# A nanobody against an HTH domain protein

A tryptophan on a strand of the target, an HTH domain protein, is the most distinctive residue of the site considered here. Around it lie several valines, a lysine and a loop carrying an aspartate, so that a binder meets both hydrophobic surface and charge. The binder is a nanobody of 112 residues. All structures here are predicted, and every change in binding is calculated from them rather than measured.

Target sequence: MGSPGRKPTVADEDILAVFRQASDPVLTTQEVSNELEIGHRGTFDRLKKLVEMDDLSMKKVGDTGAVWWYPAALRNKYQS

Starting nanobody: EVQLVESGGGLVQAGGSLRLSCVASGITDEIEVVAWYRQPPGNERDWVATIIDDLRFYADSVKGRFTVSRDNAKNTLYLQMNSLEPEDTATYYCWDIERLIWGQGTLVTVSS

Here is the predicted structure of the unmutated complex.
Amino acid sequence: MGSPGRKPTVADEDILAVFRQASDPVLTTQEVSNELEIGHRGTFDRLKKLVEMDDLSMKKVGDTGAVWWYPAALRNKYQS
Amino acid sequence: EVQLVESGGGLVQAGGSLRLSCVASGITDEIEVVAWYRQPPGNERDWVATIIDDLRFYADSVKGRFTVSRDNAKNTLYLQMNSLEPEDTATYYCWDIERLIWGQGTLVTVSS
């Protein structure tokens, strides 16, 4: 068959893993972008979609910035 | 010219308490998202606590002993540190996540 799988560049789980591994639970768009091989705007768009899916939370800060956090990661951090 | 100035550090015996302050100047807005970090001697900075509006997050090592709070009238953020242990010895910094600005740090030494 001539339709082999397309490889996604960055999966949602890769993005969420950035939050699971960060010591500070609250990250800027640039901090997330630095851990992913996608630019700031692409990172922002992906993070917005995760907020719309209720996976992340965000707060707009300053003129053009945002901070993001992953509430489920905080709960999982304390699982035995 | 936004500046953060920490204060309240000093020498305290184990089991004691201190309250650190972080005063923001050069802005007319409130600081909405601030973190506290600490740098033990000879080590990297470690995250301690973060405050976003009415949400507060704490590192496991300080949970139950440290409390962040805010006084908007004074444009000041606080870190109340209780039941201090020698391993809490560090230079403590406030971090304005919105503006990417660090304060100068205030030294806390906890003696046994």

Numbering runs sequentially along each chain and follows no antibody scheme. At the start, the nanobody's Tyr37 and Thr50 hydrogen-bond to target Asp24, while its Trp47 lies against the same loop. Its Glu32 and Asp53 both form salt bridges with target Lys59, and its Ile52, Leu55, Phe57 and Ile97 between them cover target Val26 and Trp69. Each round alters the working design, meaning the best sequence so far.

## Round 1: tryptophan for Phe57, phenylalanine for Tyr58, arginine for Leu100

With tryptophan in place of Phe57, phenylalanine in place of Tyr58 and arginine in place of Leu100, predicted affinity rises, and all three enter the working design. In CDR2, Phe57 rests on target Pro25, Val26 and Leu74; the larger indole keeps these partners and reaches target Trp69 and Lys77 too. Binder position 58 only grazes target Tyr78 either way, and position 100, in CDR3, has no stable contact at this stage. Broader aromatic packing is a plausible cause, although no swap is tested alone.

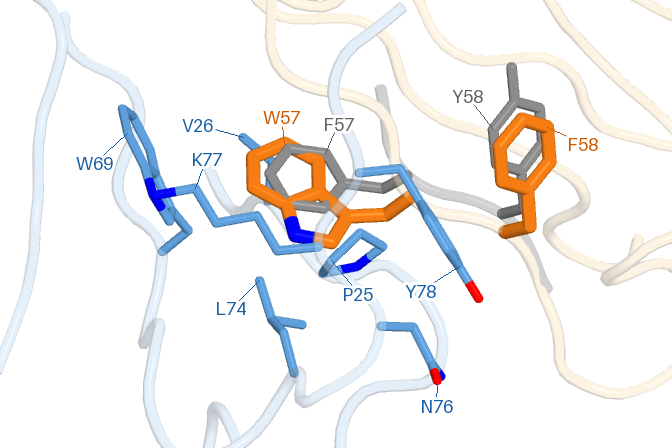
Tryptophan for Phe57 and phenylalanine for Tyr58 near target Pro25, Trp69, Leu74 and Tyr78, with old side chains gray, new ones orange and target residues blue. Dashes in these pictures mark polar contacts in a single prediction; the text goes by what most predictions agree on, which may be fewer bonds.

## Round 2: valine for Glu98

Valine in place of Glu98 is favored by the calculation and is kept. Both CDR3 side chains lie against target Val61, but valine probably suits this nonpolar partner better than a carboxylate does. Elsewhere, binder Ile52 gains contact with target Lys59, while binder Lys63 leaves target Tyr78.

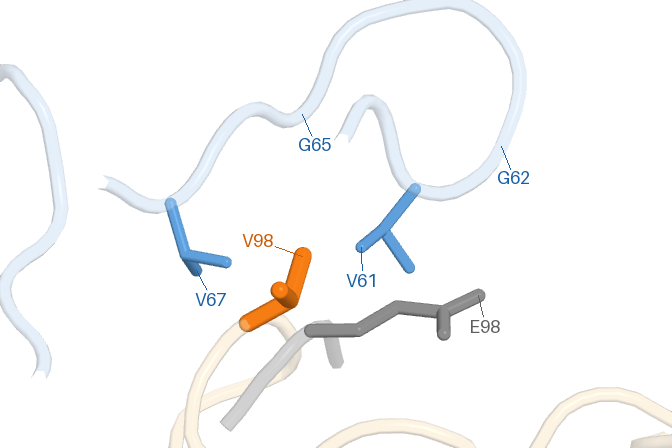
Valine for Glu98 beside target Val61 and Val67.

## Round 3: glycine for Arg56

Predicted affinity falls with glycine in place of Arg56, so arginine stays. Either residue only brushes target Tyr78, yet other contacts disappear: binder Trp47, Leu55 and Trp57 lose target Ser23, Trp69 and Pro25, respectively. Glycine's flexibility may loosen the stretch of CDR2 that positions its neighbours.

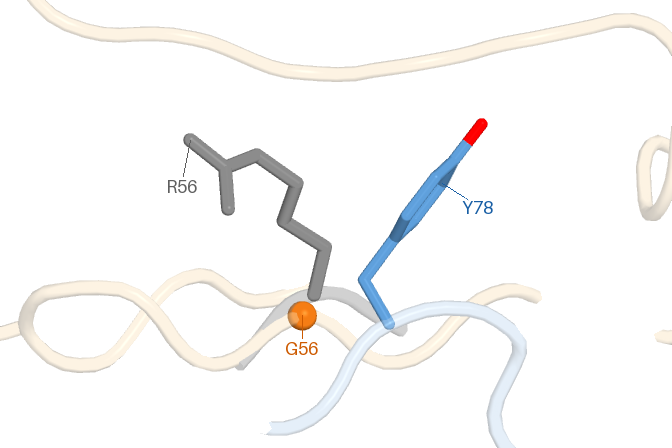
Glycine for Arg56 near target Tyr78.

## Round 4: valine for Leu55

Valine in place of Leu55 is predicted to be severely damaging and is discarded. The CDR2 leucine leans on target Trp69, whereas the variant cannot be placed reliably on the target. A shorter side chain, branched close to the backbone, may fail to reach the indole.

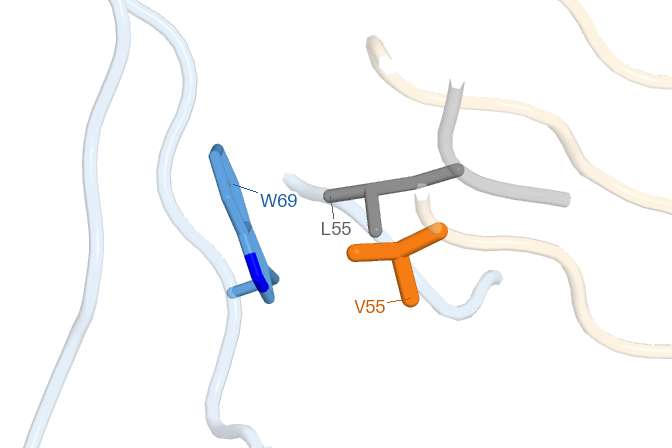
Valine for Leu55 beside target Trp69.

## Round 5: glutamate for Val33

The calculation strongly disfavors glutamate in place of Val33, and the valine remains. This CDR1 residue touches target Val67; with glutamate, no dependable binding geometry emerges. The likely cost is stripping water from a charge in nonpolar surroundings.

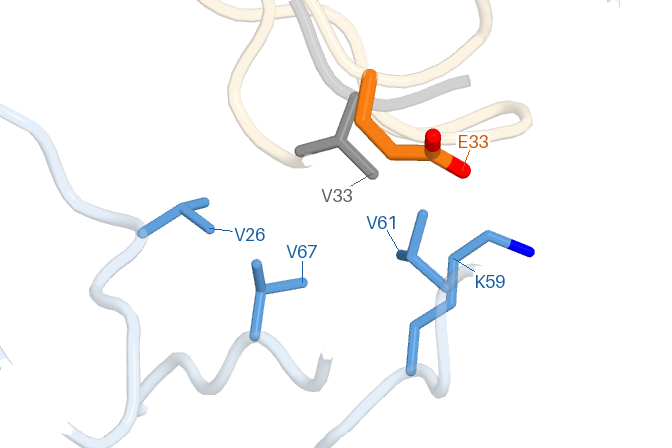
Glutamate for Val33, laid onto the earlier design's pose, near target Val26, Lys59, Val61 and Val67.

## Round 6: valine for Ile52

Valine in place of Ile52 is predicted to be advantageous and joins the working design. This CDR2 position contacts target Val26, Lys59 and Trp69 both before and after, while binder Trp57 loses a contact with target Tyr78. The contacts do not explain the gain, though the smaller side chain may fit more easily.

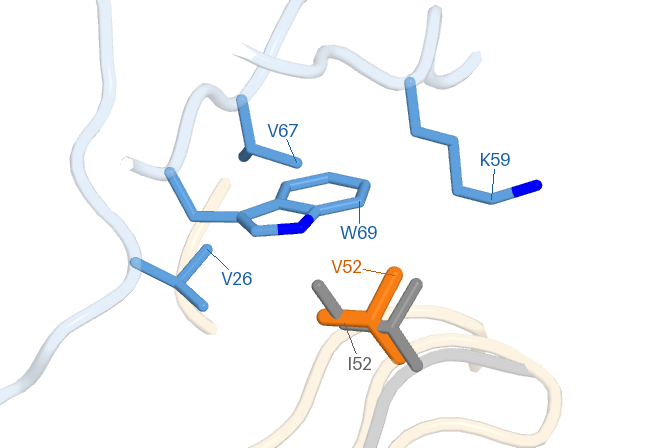
Valine for Ile52 among target Val26, Lys59, Val67 and Trp69.

## Round 7: glutamine for Glu32, proline for Leu55, isoleucine for Arg56

Combining glutamine in place of Glu32, proline in place of Leu55 and isoleucine in place of Arg56 lowers predicted affinity, and none is retained. In CDR1, Gln32 touches target Lys59 and Val61 but cannot form glutamate's salt bridge. Pro55 scarcely reaches target Trp69, and position 56 remains peripheral. Either the lost charge pair or the thinner packing could be responsible.

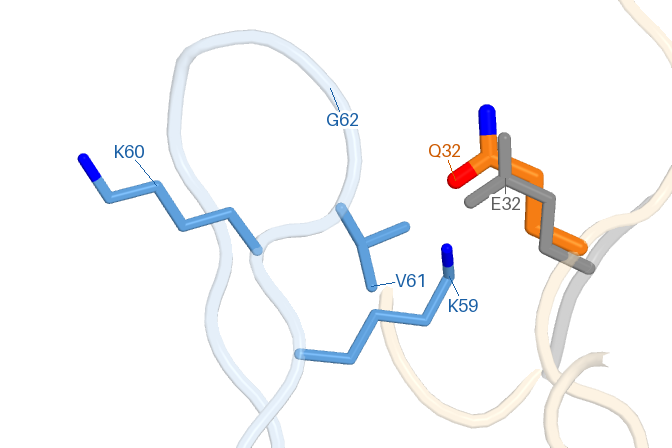
Glutamine for Glu32 near target Lys59 and Val61.

## Round 8: leucine for Ile97

Leucine in place of Ile97 leaves predicted affinity about level, and the working design keeps isoleucine. Both isomers bring CDR3 against target Val26. Binder Tyr37 loses its hydrogen bond to target Asp24, and binder Val33 its contact with target Lys59, without an evident net cost.

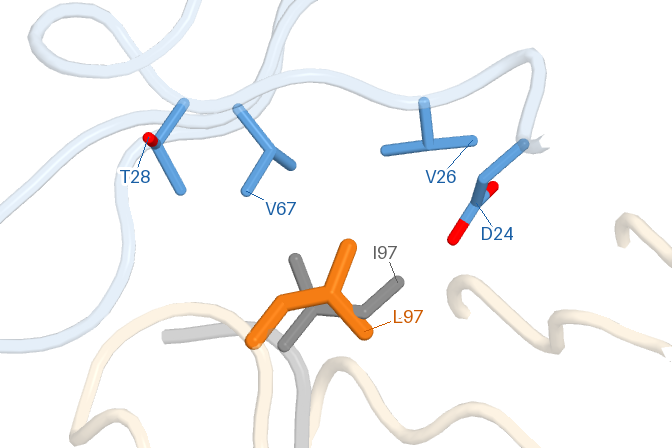
Leucine for Ile97 near target Asp24, Val26, Thr28 and Val67.

## Round 9: threonine for Arg56

Threonine in place of Arg56 is predicted to be tolerated, but brings no gain and is not adopted. Arginine skims the target's C-terminal residues, and threonine makes no lasting contact. This suggests that glycine's penalty in round 3 arises from the backbone more than from the missing charge.

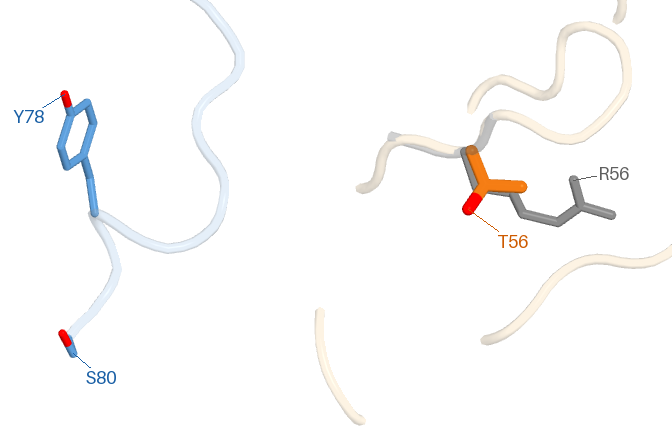
Threonine for Arg56 near target Tyr78 and Ser80.

## Round 10: valine for Ala35, isoleucine for Thr50, tyrosine for Leu55

With valine in place of Ala35, isoleucine in place of Thr50 and tyrosine in place of Leu55, predicted affinity falls steeply, and the set is dropped. Beforehand, Ala35 of CDR1 grazes target Asp24, Thr50 of CDR2 hydrogen-bonds to it, and Leu55 meets target Trp69. The variant has no trustworthy placement. Isoleucine lacks the bonding hydroxyl and all three swaps add bulk, but their effects cannot be separated.

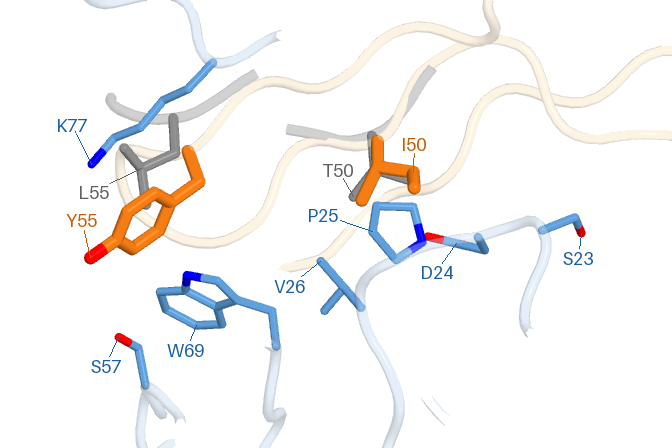
Isoleucine for Thr50 and tyrosine for Leu55, laid onto the earlier design's pose, near target Asp24, Val26 and Trp69.

## Round 11: glycine for Glu30

The calculation is essentially indifferent to glycine in place of Glu30, so glutamate stays. Neither residue holds a contact with the target, consistent with this part of CDR1 lying outside the interface.

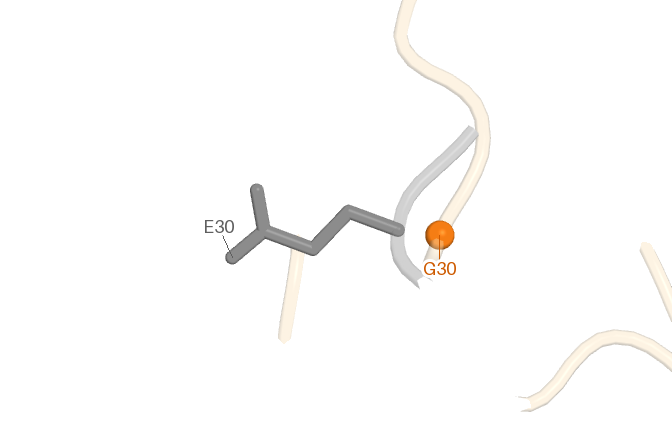
Glycine for Glu30, with no target residue close enough to draw.

## Round 12: arginine for Val52

Arginine in place of Val52 is heavily disfavored by the calculation and is rejected. Valine nestles among target Val26, Lys59 and Trp69, while the variant yields no convincing complex. A long cation probably crowds this space and repels the lysine, in keeping with the earlier preference for valine over isoleucine.

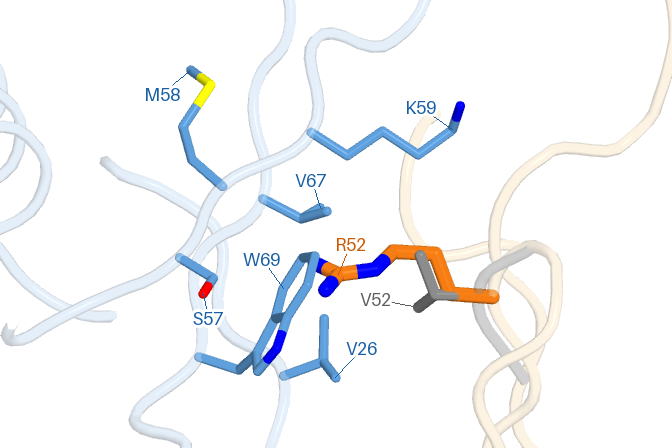
Arginine for Val52, laid onto the earlier design's pose, among target Val26, Lys59 and Trp69.

## Round 13: methionine for Glu32, glutamine for Asp54, leucine for Ile97

Methionine in place of Glu32, glutamine in place of Asp54 and leucine in place of Ile97 are together predicted to be very damaging, and are set aside. The original residues supply a salt bridge to target Lys59, a backbone hydrogen bond to target Ser80 and packing against target Val26, respectively. The variant's position is uncertain. Since Leu97 alone is tolerated, suspicion falls on the other two swaps, each of which removes a negative charge.

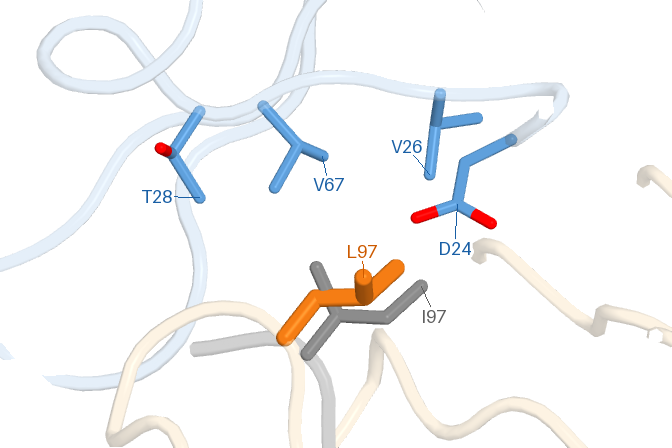
Leucine for Ile97 beside target Asp24, Val26, Thr28 and Val67.

## Round 14: lysine for Thr50

Predicted affinity falls sharply with lysine in place of Thr50, and threonine is retained. Lysine makes a salt bridge with target Asp24, but that aspartate loses its hydrogen bonds from binder Thr50 and Tyr37. Binder positions 50 and 97 also leave target Val26. A new charge pair apparently cannot repay the disruption of a compact arrangement.

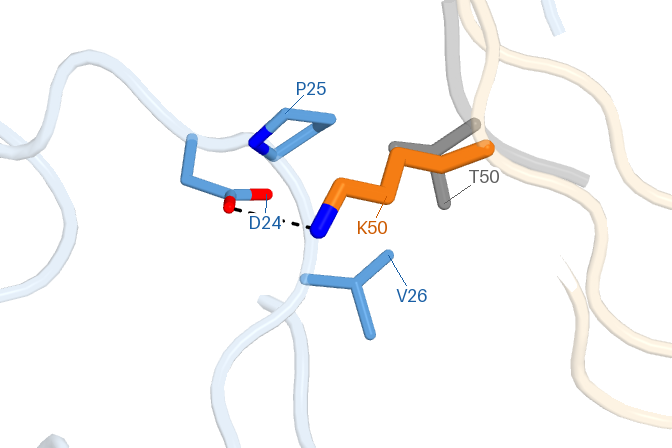
Lysine for Thr50 beside target Asp24, Pro25 and Val26.

## Round 15: tryptophan for Glu32

Tryptophan in place of Glu32 causes a large fall in predicted affinity and is not kept. The swap removes a carboxylate paired with target Lys59, and the modelled complex becomes unreliable. Bulk may contribute, but all three variants that replace Glu32 fare worse, which suggests that its charge matters.

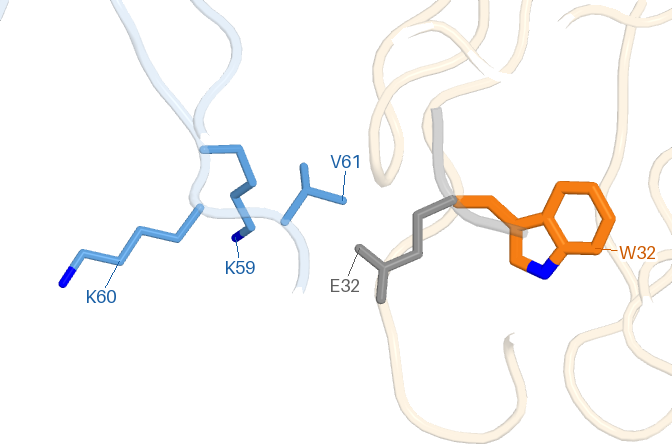
Tryptophan for Glu32 near target Lys59, Lys60 and Val61.

## Round 16: glycine for Leu55

Glycine in place of Leu55 is strongly disfavored by the calculation, leaving the working design unchanged. Packing against target Trp69 vanishes with the side chain, and new contacts from binder Glu32 and Trp47 to target Val61 and Tyr78 do not appear to compensate. As in round 4, leucine's reach seems important.

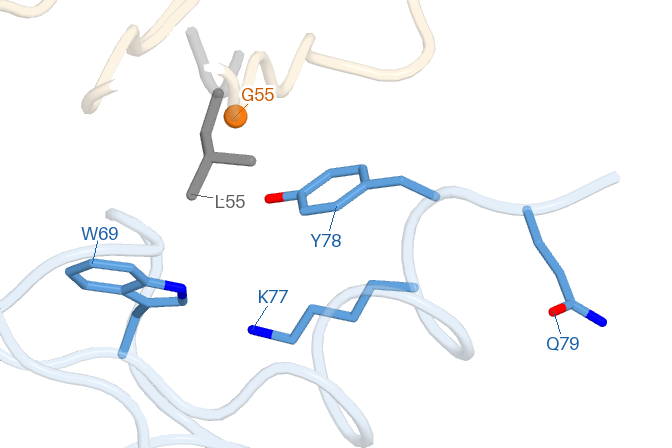
Glycine for Leu55 near target Trp69, Lys77 and Tyr78.

## Round 17: methionine for Val34

Predicted affinity rises with methionine in place of Val34, and the swap is carried forward. Neither CDR1 side chain makes a persistent target contact, so the contacts offer no explanation. An effect on the nanobody's internal packing is possible.

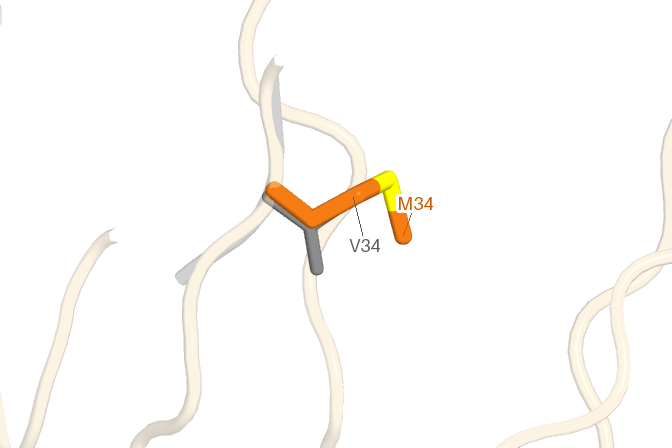
Methionine for Val34, with no target residue near enough to be shown.

## Round 18: glutamine for Asp53, phenylalanine for Leu55, threonine for Ile97

Glutamine in place of Asp53, phenylalanine in place of Leu55 and threonine in place of Ile97 greatly lower predicted affinity and are discarded. Gln53 in CDR2 still touches target Lys59 but forfeits the salt bridge. Phe55 keeps target Trp69 and adds Lys77, while position 97 loses its faint contacts with target Asp24 and Val26. The missing charge pair is a reasonable suspect, though it is not isolated.

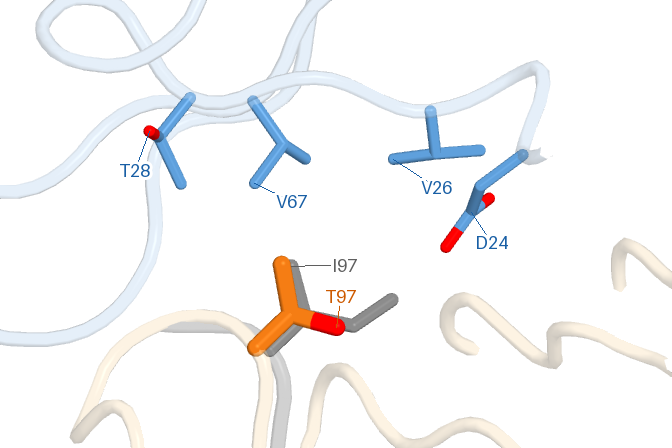
Threonine for Ile97 near target Asp24, Val26, Thr28 and Val67.

## The resulting design and what the target wants

The best design is the one formed in round 17: EVQLVESGGGLVQAGGSLRLSCVASGITDEIEVMAWYRQPPGNERDWVATIVDDLRWFADSVKGRFTVSRDNAKNTLYLQMNSLEPEDTATYYCWDIVRRIWGQGTLVTVSS

It carries Met34, Val52, Trp57, Phe58, Val98 and Arg100. Its predicted affinity is far above that of the start, and its interface is modelled with moderate confidence. In this complex, binder Arg100 forms a salt bridge with Glu31 on a target helix, a contact not seen when the arginine is introduced.

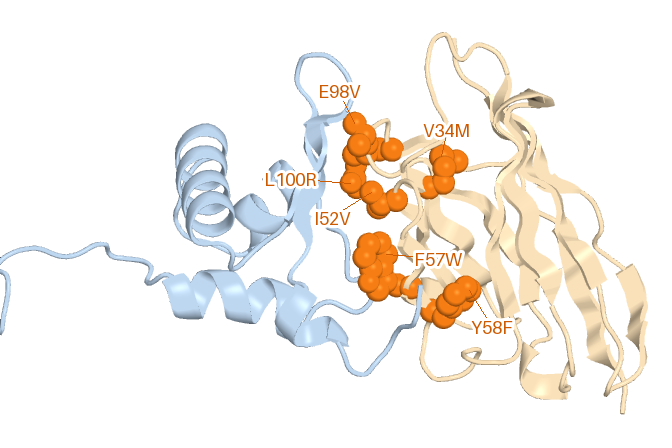
The final complex, with the target pale blue, the binder pale orange and side chains that differ from the start as orange spheres.

The predictions favor a closely fitted hydrophobic centre over target Val26 and Trp69, with a small valine at binder position 52, leucine at 55 and probably a broad aromatic ring at 57. Valines at binder positions 33 and 98 extend this surface to target Val67 and Val61. Around it, the calculation prefers acidic residues at binder positions 32 and 53, facing target Lys59, and a compact hydroxyl-bearing residue at 50, which joins framework Tyr37 and Trp47 at the target's Asp24 loop. Methionine is favored at binder position 34, apparently indirectly.

The predictions argue against charges at binder positions 33, 50 and 52, against shortening Leu55, against glycine at 56, and against giving up either salt bridge to target Lys59.